The target is a MYB DNA-binding domain-containing protein from Onygenales.

Target sequence: MPDPAPRPRGPKLKFTPEEDSLLVELKENKNLTWKQIADFFPGRTSGTLQVRYCTKLKAKATVWTDEAVQRLRNAIQDYENDRWRVIATKVGSGFSPAACREKAAEL

Starting binder: STLFEEIMSALEINGQVVFEMIQRMRNRRKRRRLRKILRAIRRFARRVRRIAKMEDPAEALEQLADEMEETFEELDDVIFN

Predicted structure:
Amino acid sequence: MPDPAPRPRGPKLKFTPEEDSLLVELKENKNLTWKQIADFFPGRTSGTLQVRYCTKLKAKATVWTDEAVQRLRNAIQDYENDRWRVIATKVGSGFSPAACREKAAEL
Amino acid sequence: STLFEEIMSALEINGQVVFEMIQRMRNRRKRRRLRKILRAIRRFARRVRRIAKMEDPAEALEQLADEMEETFEELDDVIFN
Repeated sequence: MPDPAPRPRGPKLKFTPEEDSLLVELKENKNLTWKQIADFFPGRTSGTLQVRYCTKLKAKATVWTDEAVQRLRNAIQDYENDRWRVIATKVGSGFSPAACREKAAEL
Repeated sequence: STLFEEIMSALEINGQVVFEMIQRMRNRRKRRRLRKILRAIRRFARRVRRIAKMEDPAEALEQLADEMEETFEELDDVIFN
């Protein structure tokens, strides 16, 4: 199998928005180690990924304006309003959302 | 963990990694570059400690973050080229 072409000496690679999104997903949602994450970023070491995340991505991830807090509250409420319908669907026919909620309280 | 603690952890871990790379690096030019990178990582750690004590650390931290990114891009270049 042919070797990859060598990268020329010179300009540093800048992180793209796609790389940033993948890095955040792998760290925050999949909770992978930095060594595991590096497997998804050819040409970048785990150190570079850790530094990018800690200094540029994590620090910007949480700005809780009043509007953002309200969006969070609304999302939580929407999820709770639909929670038992989704569960009942997974349990199967013959089991209402209310019945599932009541039985779940006994477990 | 605070932001400063996470940055310090990253610098300490990667300082050790680079130190070990230096011990195994046979290419003299690359070894010299790695030594420069290690010195920069150690300077960053001292700067983080100073910035953490500042009344208004935000601008200094952003400057540091930019310099750290450049240093680690140089590390990637040493390793992959």

All structures and changes in binding described here are computed predictions, not measurements.

The first design is F72Q + D76K, or F72→Q + D76→K, both in the binder's third helix. F72 lies against the target's G47, T48 and V51, while D76 touches target R44 and hydrogen-bonds to T45 and T48. Computed binding goes down sharply, and the starting binder remains the incumbent. The variant cannot be placed reliably on the target. Losing an aromatic surface and putting a positive charge beside R44 could each hurt, but their effects can't be separated here.

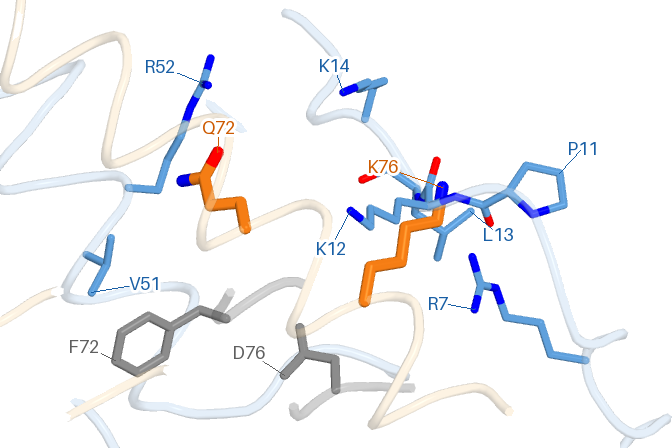
F72→Q + D76→K overlaid on the earlier pose near target L13, V51 and R52, with old side chains gray, new ones orange and target residues blue. In every panel, a dashed line is a polar contact in that particular model; the text counts only contacts that most of the models share.

D66→N removes the charge from a helix 3 residue that forms a salt bridge with target K56. The design is predicted to bind about as well as the incumbent, which stays. N66 hydrogen-bonds to the same lysine, and binder D76 gains packing against target T45. A neutral polar partner apparently serves K56 adequately here.

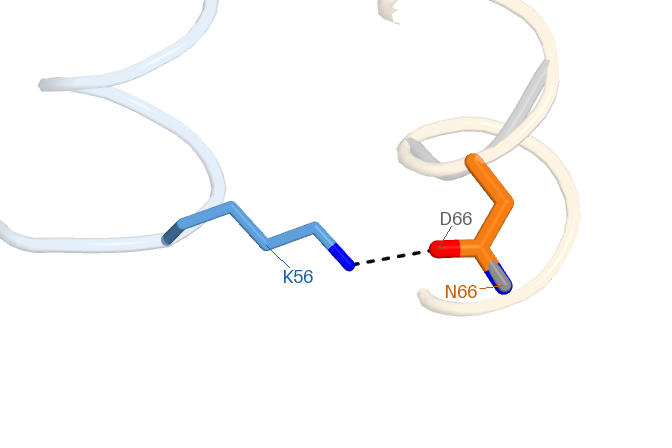
D66→N beside target K56, with the old binder overlaid on the new pose.

A65→Y + I79→Y + F80→Y puts three tyrosines into helix 3. A65 sits against target T55, I79 grazes T45, and F80 covers the target's G43–T45 loop. The calculation strongly disfavors this design and gives no dependable bound structure. A large ring may not fit where alanine meets T55, though either of the other edits could also be responsible.

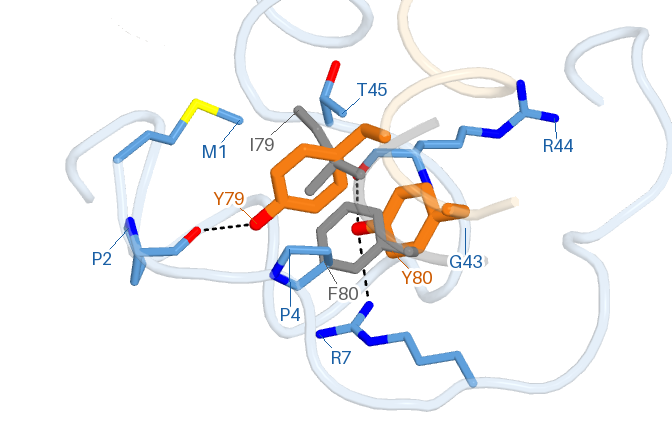
I79→Y + F80→Y near target R7, G43, R44 and T45.

E6→D + A65→G shortens two side chains: E6 in helix 1, which lies along target K58 and pairs with its charge, and A65, next to target T55. This design is predicted to bind better and becomes the incumbent. D6 keeps the salt bridge, while G65 only brushes the target. Binder E62 gains a salt bridge to target K56, E69 now touches that lysine too, and D76 packs against target T45. Removing the methyl group may let helix 3 settle closer, but neither edit is tested alone.

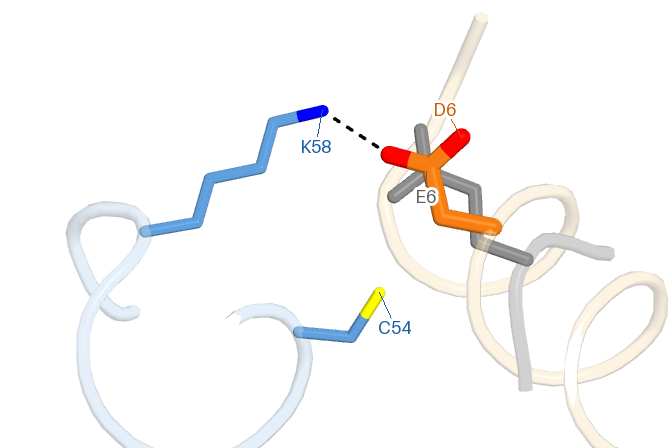
E6→D with target C54 and K58.

Next comes A10→Q + G65→E + E73→V. In the incumbent, A10 rests on target Q50, G65 skims T55 and K56, and E73 makes only glancing contact with K12, L13 and T48. The result is expected to be a much weaker binder and is dropped. With no trustworthy pose, crowding at the two formerly small positions is only a guess.

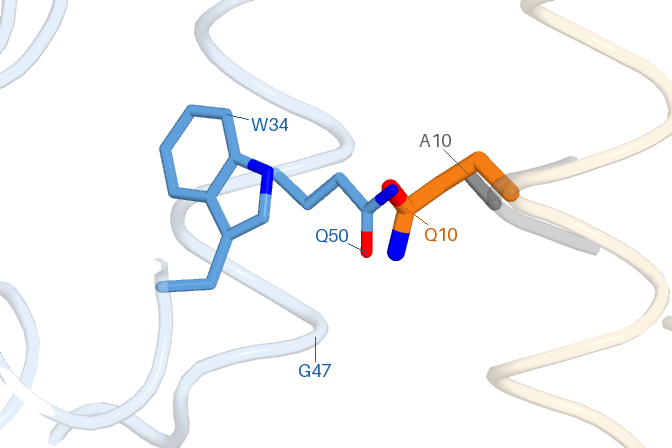
A10→Q overlaid on the earlier pose, near target W34, G47 and Q50.

I13→N + E69→R + D76→I changes a residue at the fringe of target Q50, the acid paired with target R52, and the aspartate bonded to target T45 and T48. Computed binding falls far below the incumbent's, and no reliable complex emerges. Arginine would plausibly repel R52, and an isoleucine side chain cannot accept hydrogen bonds from the threonines.

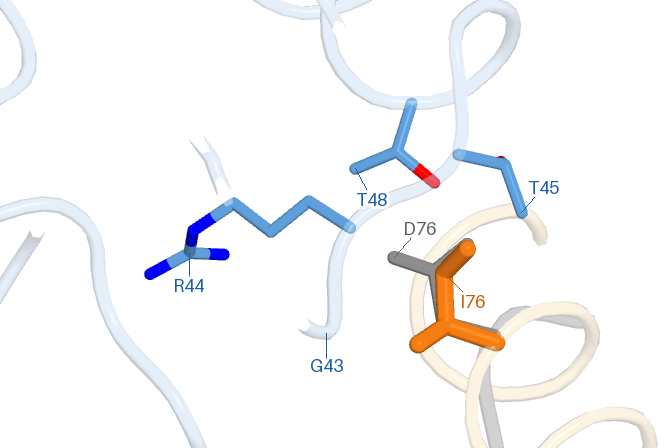
D76→I overlaid on the earlier pose, with target G43, R44, T45 and T48.

E73→F is a single edit to the helix 3 glutamate that lightly touches target K12, L13 and T48. The calculation strongly favors it, making this the new incumbent. F73 nestles against target L13, F15 and T48. The ring probably buries a largely nonpolar patch that a carboxylate suits poorly. The gain comes even though binder E62 loses its salt bridge to target K56 and E69 loses its packing there.

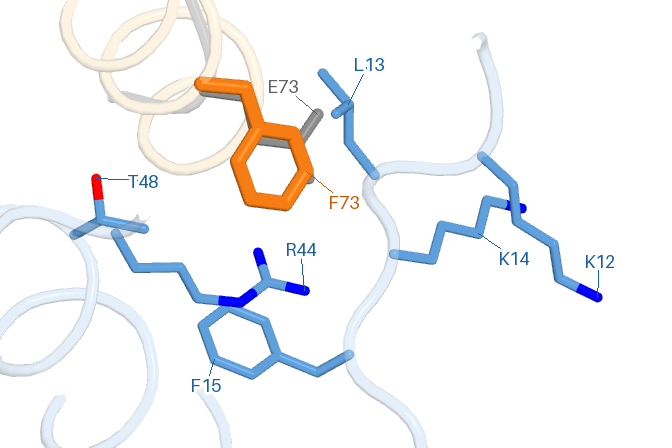
E73→F among target K12, L13, F15 and T48.

F73→E + F80→Y takes the ring away from target L13, F15 and T48 and adds a hydroxyl to the ring over target G43–T45. The design is predicted to bind far worse, so neither edit is kept. E73 again makes only faint contact, whereas Y80 touches the same residues as F80. Given the single edit just seen, the reversal at 73 is the likely cause, though a cost from the tyrosine can't be excluded.

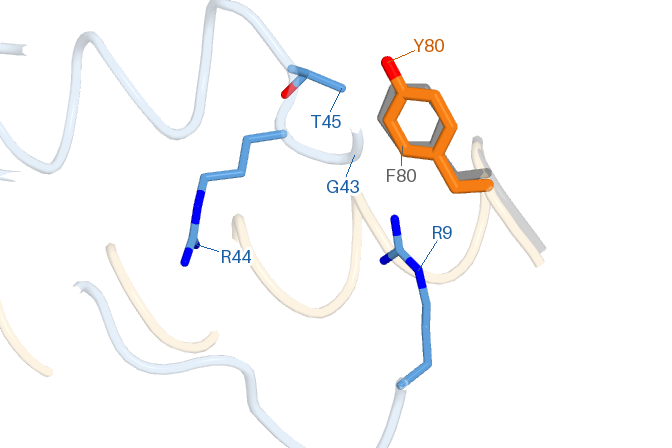
F80→Y with target R9, G43, R44 and T45.

In A58→Q + F72→W, binder A58 has no consistent target contact, and F72 sits on target G47, T48 and V51. Computed binding drops steeply, and the incumbent stands. Q58 stays out of the interface, and W72 keeps the same partners, including the backbone hydrogen bond to T48. Binder D76 loses its packing against target R44. The larger ring may nudge its neighbors, but the contacts don't explain so large a loss.

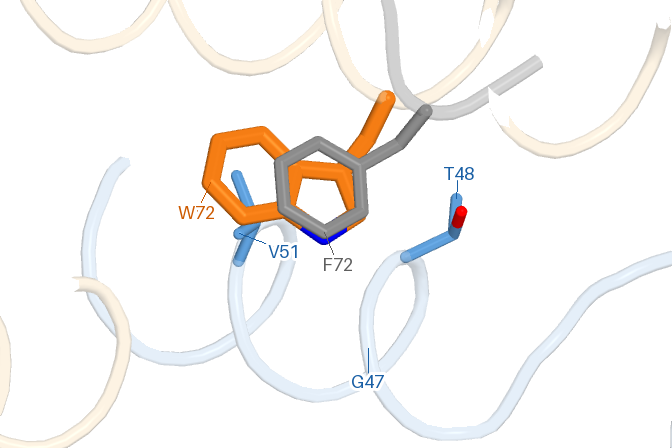
F72→W against target G47, T48 and V51.

E62→K + D66→N alters two partners of target K56: E62 has a backbone hydrogen bond with it, and D66 a salt bridge. A far weaker binder is expected, and its position on the target is uncertain. Because D66→N alone makes little difference in the starting binder, suspicion falls on placing a lysine near K56, or on removing both acids at once.

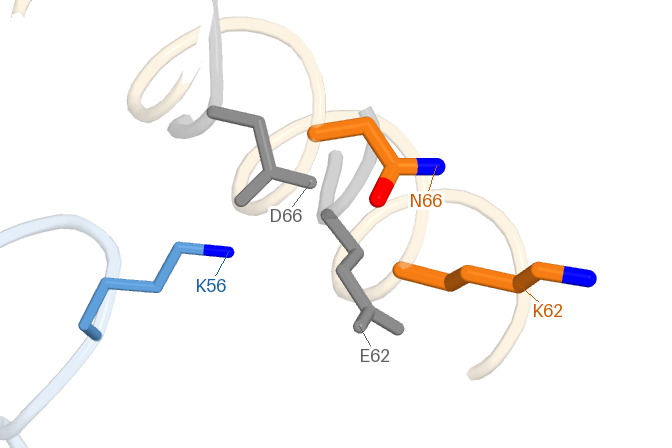
E62→K + D66→N overlaid on the earlier pose beside target K56.

A10→V + E62→D + F73→M involves the residues touching target Q50, K56 and the L13/F15/T48 patch, respectively. This combination is disfavored by the calculation and set aside. V10 still meets Q50, and D62 adds a salt bridge to K56. M73 touches target K12 and F15 but gives up L13 and T48, while binder E74 and D77 also pick up K12. The added contacts may not make up for replacing a flat ring with a flexible chain.

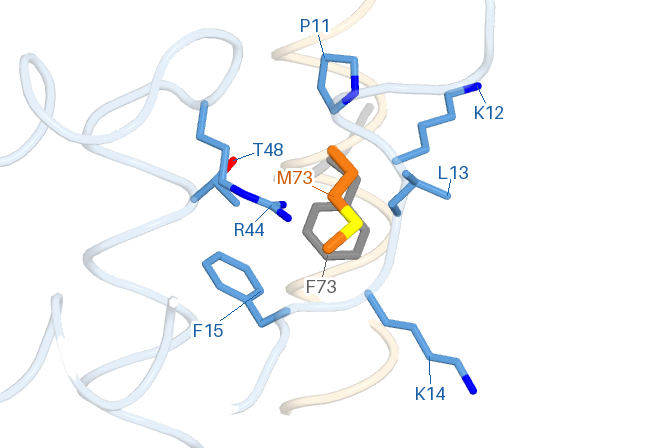
F73→M near target K12, L13, F15 and T48.

With I7→K + F73→Y, the old isoleucine in helix 1 leans on target T55, and the old phenylalanine on target L13, F15 and T48. Computed binding goes down, leaving the incumbent in place. K7 only grazes target C54 and T55, and Y73 keeps F15 and T48 but loses L13, although binder E69 gains packing against target R52. Both edits add polarity where nonpolar contact seems useful, and either could account for the loss.

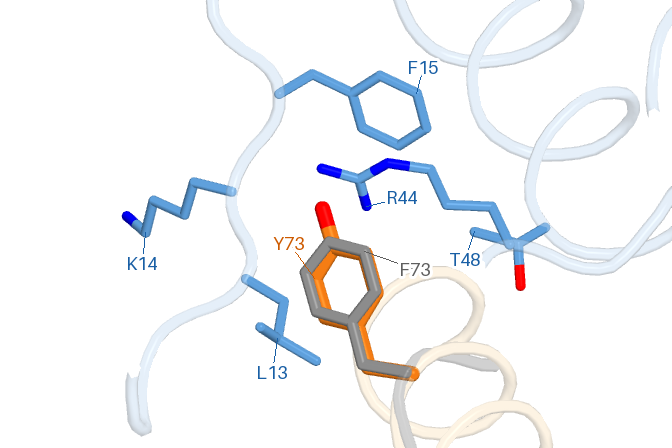
F73→Y with target L13, F15 and T48.

D6→R + A10→V + V17→E reverses the charge paired with target K58, enlarges the residue on target Q50, and changes a helix 1 position away from the interface. Computed binding is essentially unchanged, and the edits aren't carried forward. R6 lies against K58 without a salt bridge, V10 touches Q50, and E17 finds no regular partner. The K58 salt bridge therefore looks dispensable, unless another edit masks its loss.

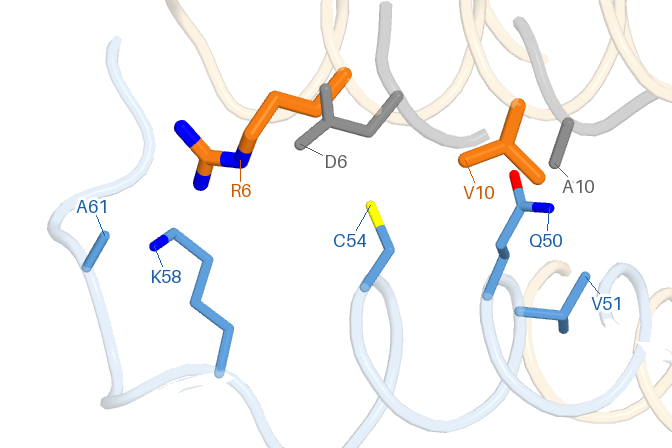
D6→R + A10→V near target Q50, V51, C54 and K58.

N14→Q + G65→Q + F73→L replaces two light contacts, N14 near target G47 and Q50 and G65 near target T55 and K56, along with the ring on the L13/F15/T48 patch. It is predicted to bind much worse than the incumbent. Yet Q14 hydrogen-bonds to Q50 and the G47 backbone, Q65 meets T55, and binder S1, D6 and L75 gain contacts. L73, meanwhile, trades the patch for target K12. Losing the ring's contacts probably outweighs these gains, and bulk at 65 may contribute.

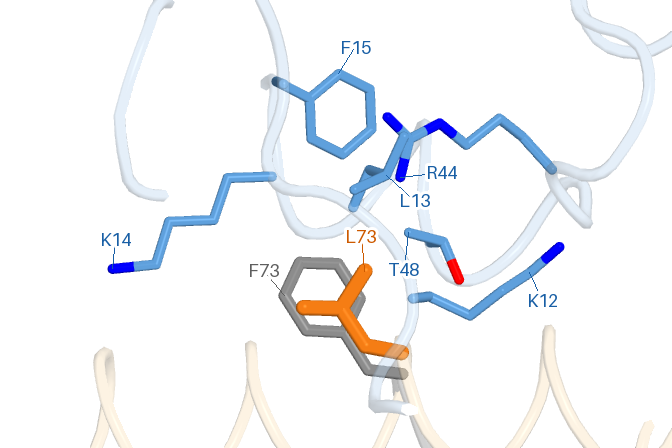
F73→L among target K12, L13, F15 and T48.

In L3→P + A10→V + I79→V, L3 just reaches target C54, A10 rests on Q50, and I79 brushes T45. This design is expected to be a stronger binder and takes over as the incumbent. P3 makes no lasting target contact, V10 spans Q50 and C54, and V79 sits more firmly on T45. Binder I7 also gains C54. Closer nonpolar packing is a reasonable explanation, but no single edit earns the credit, and A10→V also appears in earlier designs that don't improve.

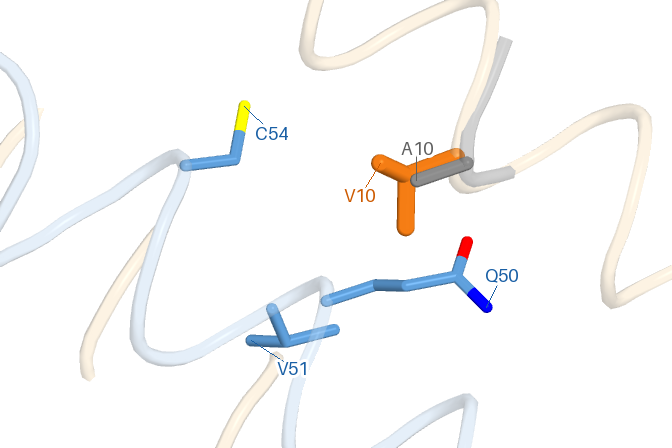
A10→V with target Q50, V51 and C54.

S1→F + V10→A + F73→L changes the binder's N-terminal residue, which skims target K58, the valine on target Q50 and C54, and the ring on L13, F15 and T48. The calculation disfavors it, so the incumbent holds. F1 finds no stable partner, A10 and I7 both lose C54, and L73 again contacts target K12 instead of the patch. Binder D6 gains C54 and E74 pairs with K12, apparently too little to offset the lost packing.

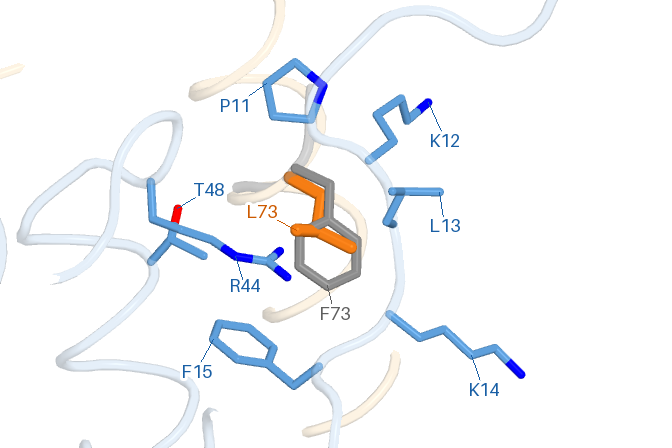
F73→L near target P11, K12, L13, F15 and T48.

I7→S + E69→D + F72→V shrinks three side chains: I7 on target C54 and T55, E69 paired with target R52, and F72 over target G47, T48 and V51. Computed binding goes down a long way, and the design is discarded. No convincing bound arrangement is predicted. Less nonpolar surface on both helices and a shorter reach toward R52 are all plausible causes.

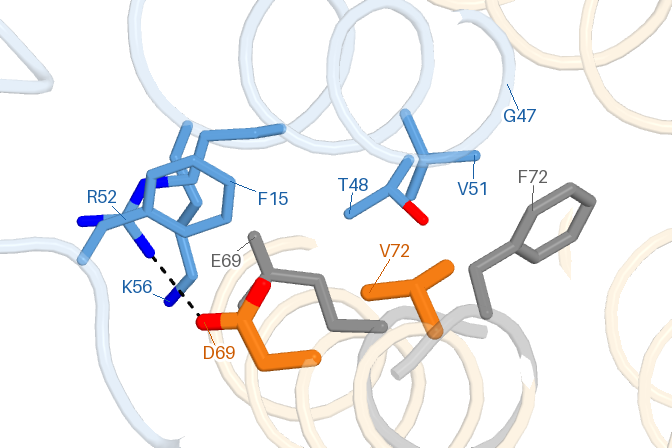
E69→D + F72→V overlaid on the earlier pose, with target G47, T48, V51 and R52.

The best design overall carries L3→P + E6→D + A10→V + A65→G + E73→F + I79→V. It is predicted to bind far better than the starting binder, with a confidently modelled interface.

Final binder: STPFEDIMSVLEINGQVVFEMIQRMRNRRKRRRLRKILRAIRRFARRVRRIAKMEDPAEALEQLGDEMEETFFELDDVVFN

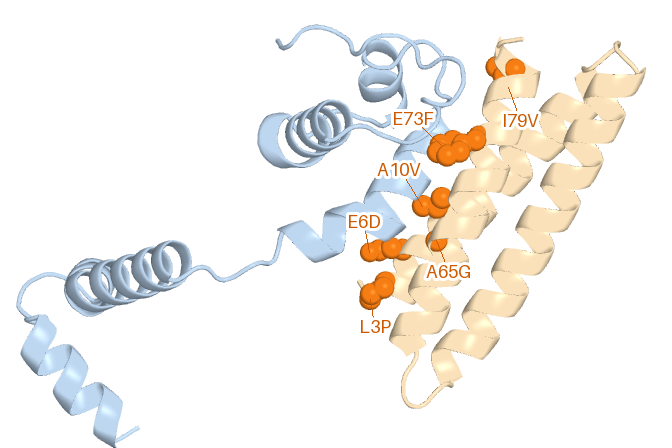
The whole final complex, with the target pale blue, the binder pale orange and side chains that differ from the start as orange spheres.

For this target, the predictions favor aromatic and acidic side chains along the binder's helix 3. The clearest preference is phenylalanine at 73, against target L13, F15 and T48, the only gain isolated by a single edit. Designs with methionine, leucine or tyrosine there all fare worse, though each carries other edits. Nearby, the favored design keeps F72 on target G47, T48 and V51, M68 on V51 and T55, and V79 and F80 on the target's G43–T45 loop. Every design that replaces binder F72 or the hydrogen-bonding D76 is strongly disfavored, again with other edits present.

Around that core, the predictions favor acids facing the target's basic residues, with E69 at R52 and E62 and D66 at K56, although the salt bridges from binder positions 6 and 66 each seem negotiable. They also favor designs with a very small residue at 65, and with aliphatic residues at 7 and 10 covering target Q50, C54 and T55. What they argue against is positive charge at binder 62, 69 or 76, bulk at 65, and resizing the rings at 72 and 73, even when extra polar contacts appear elsewhere.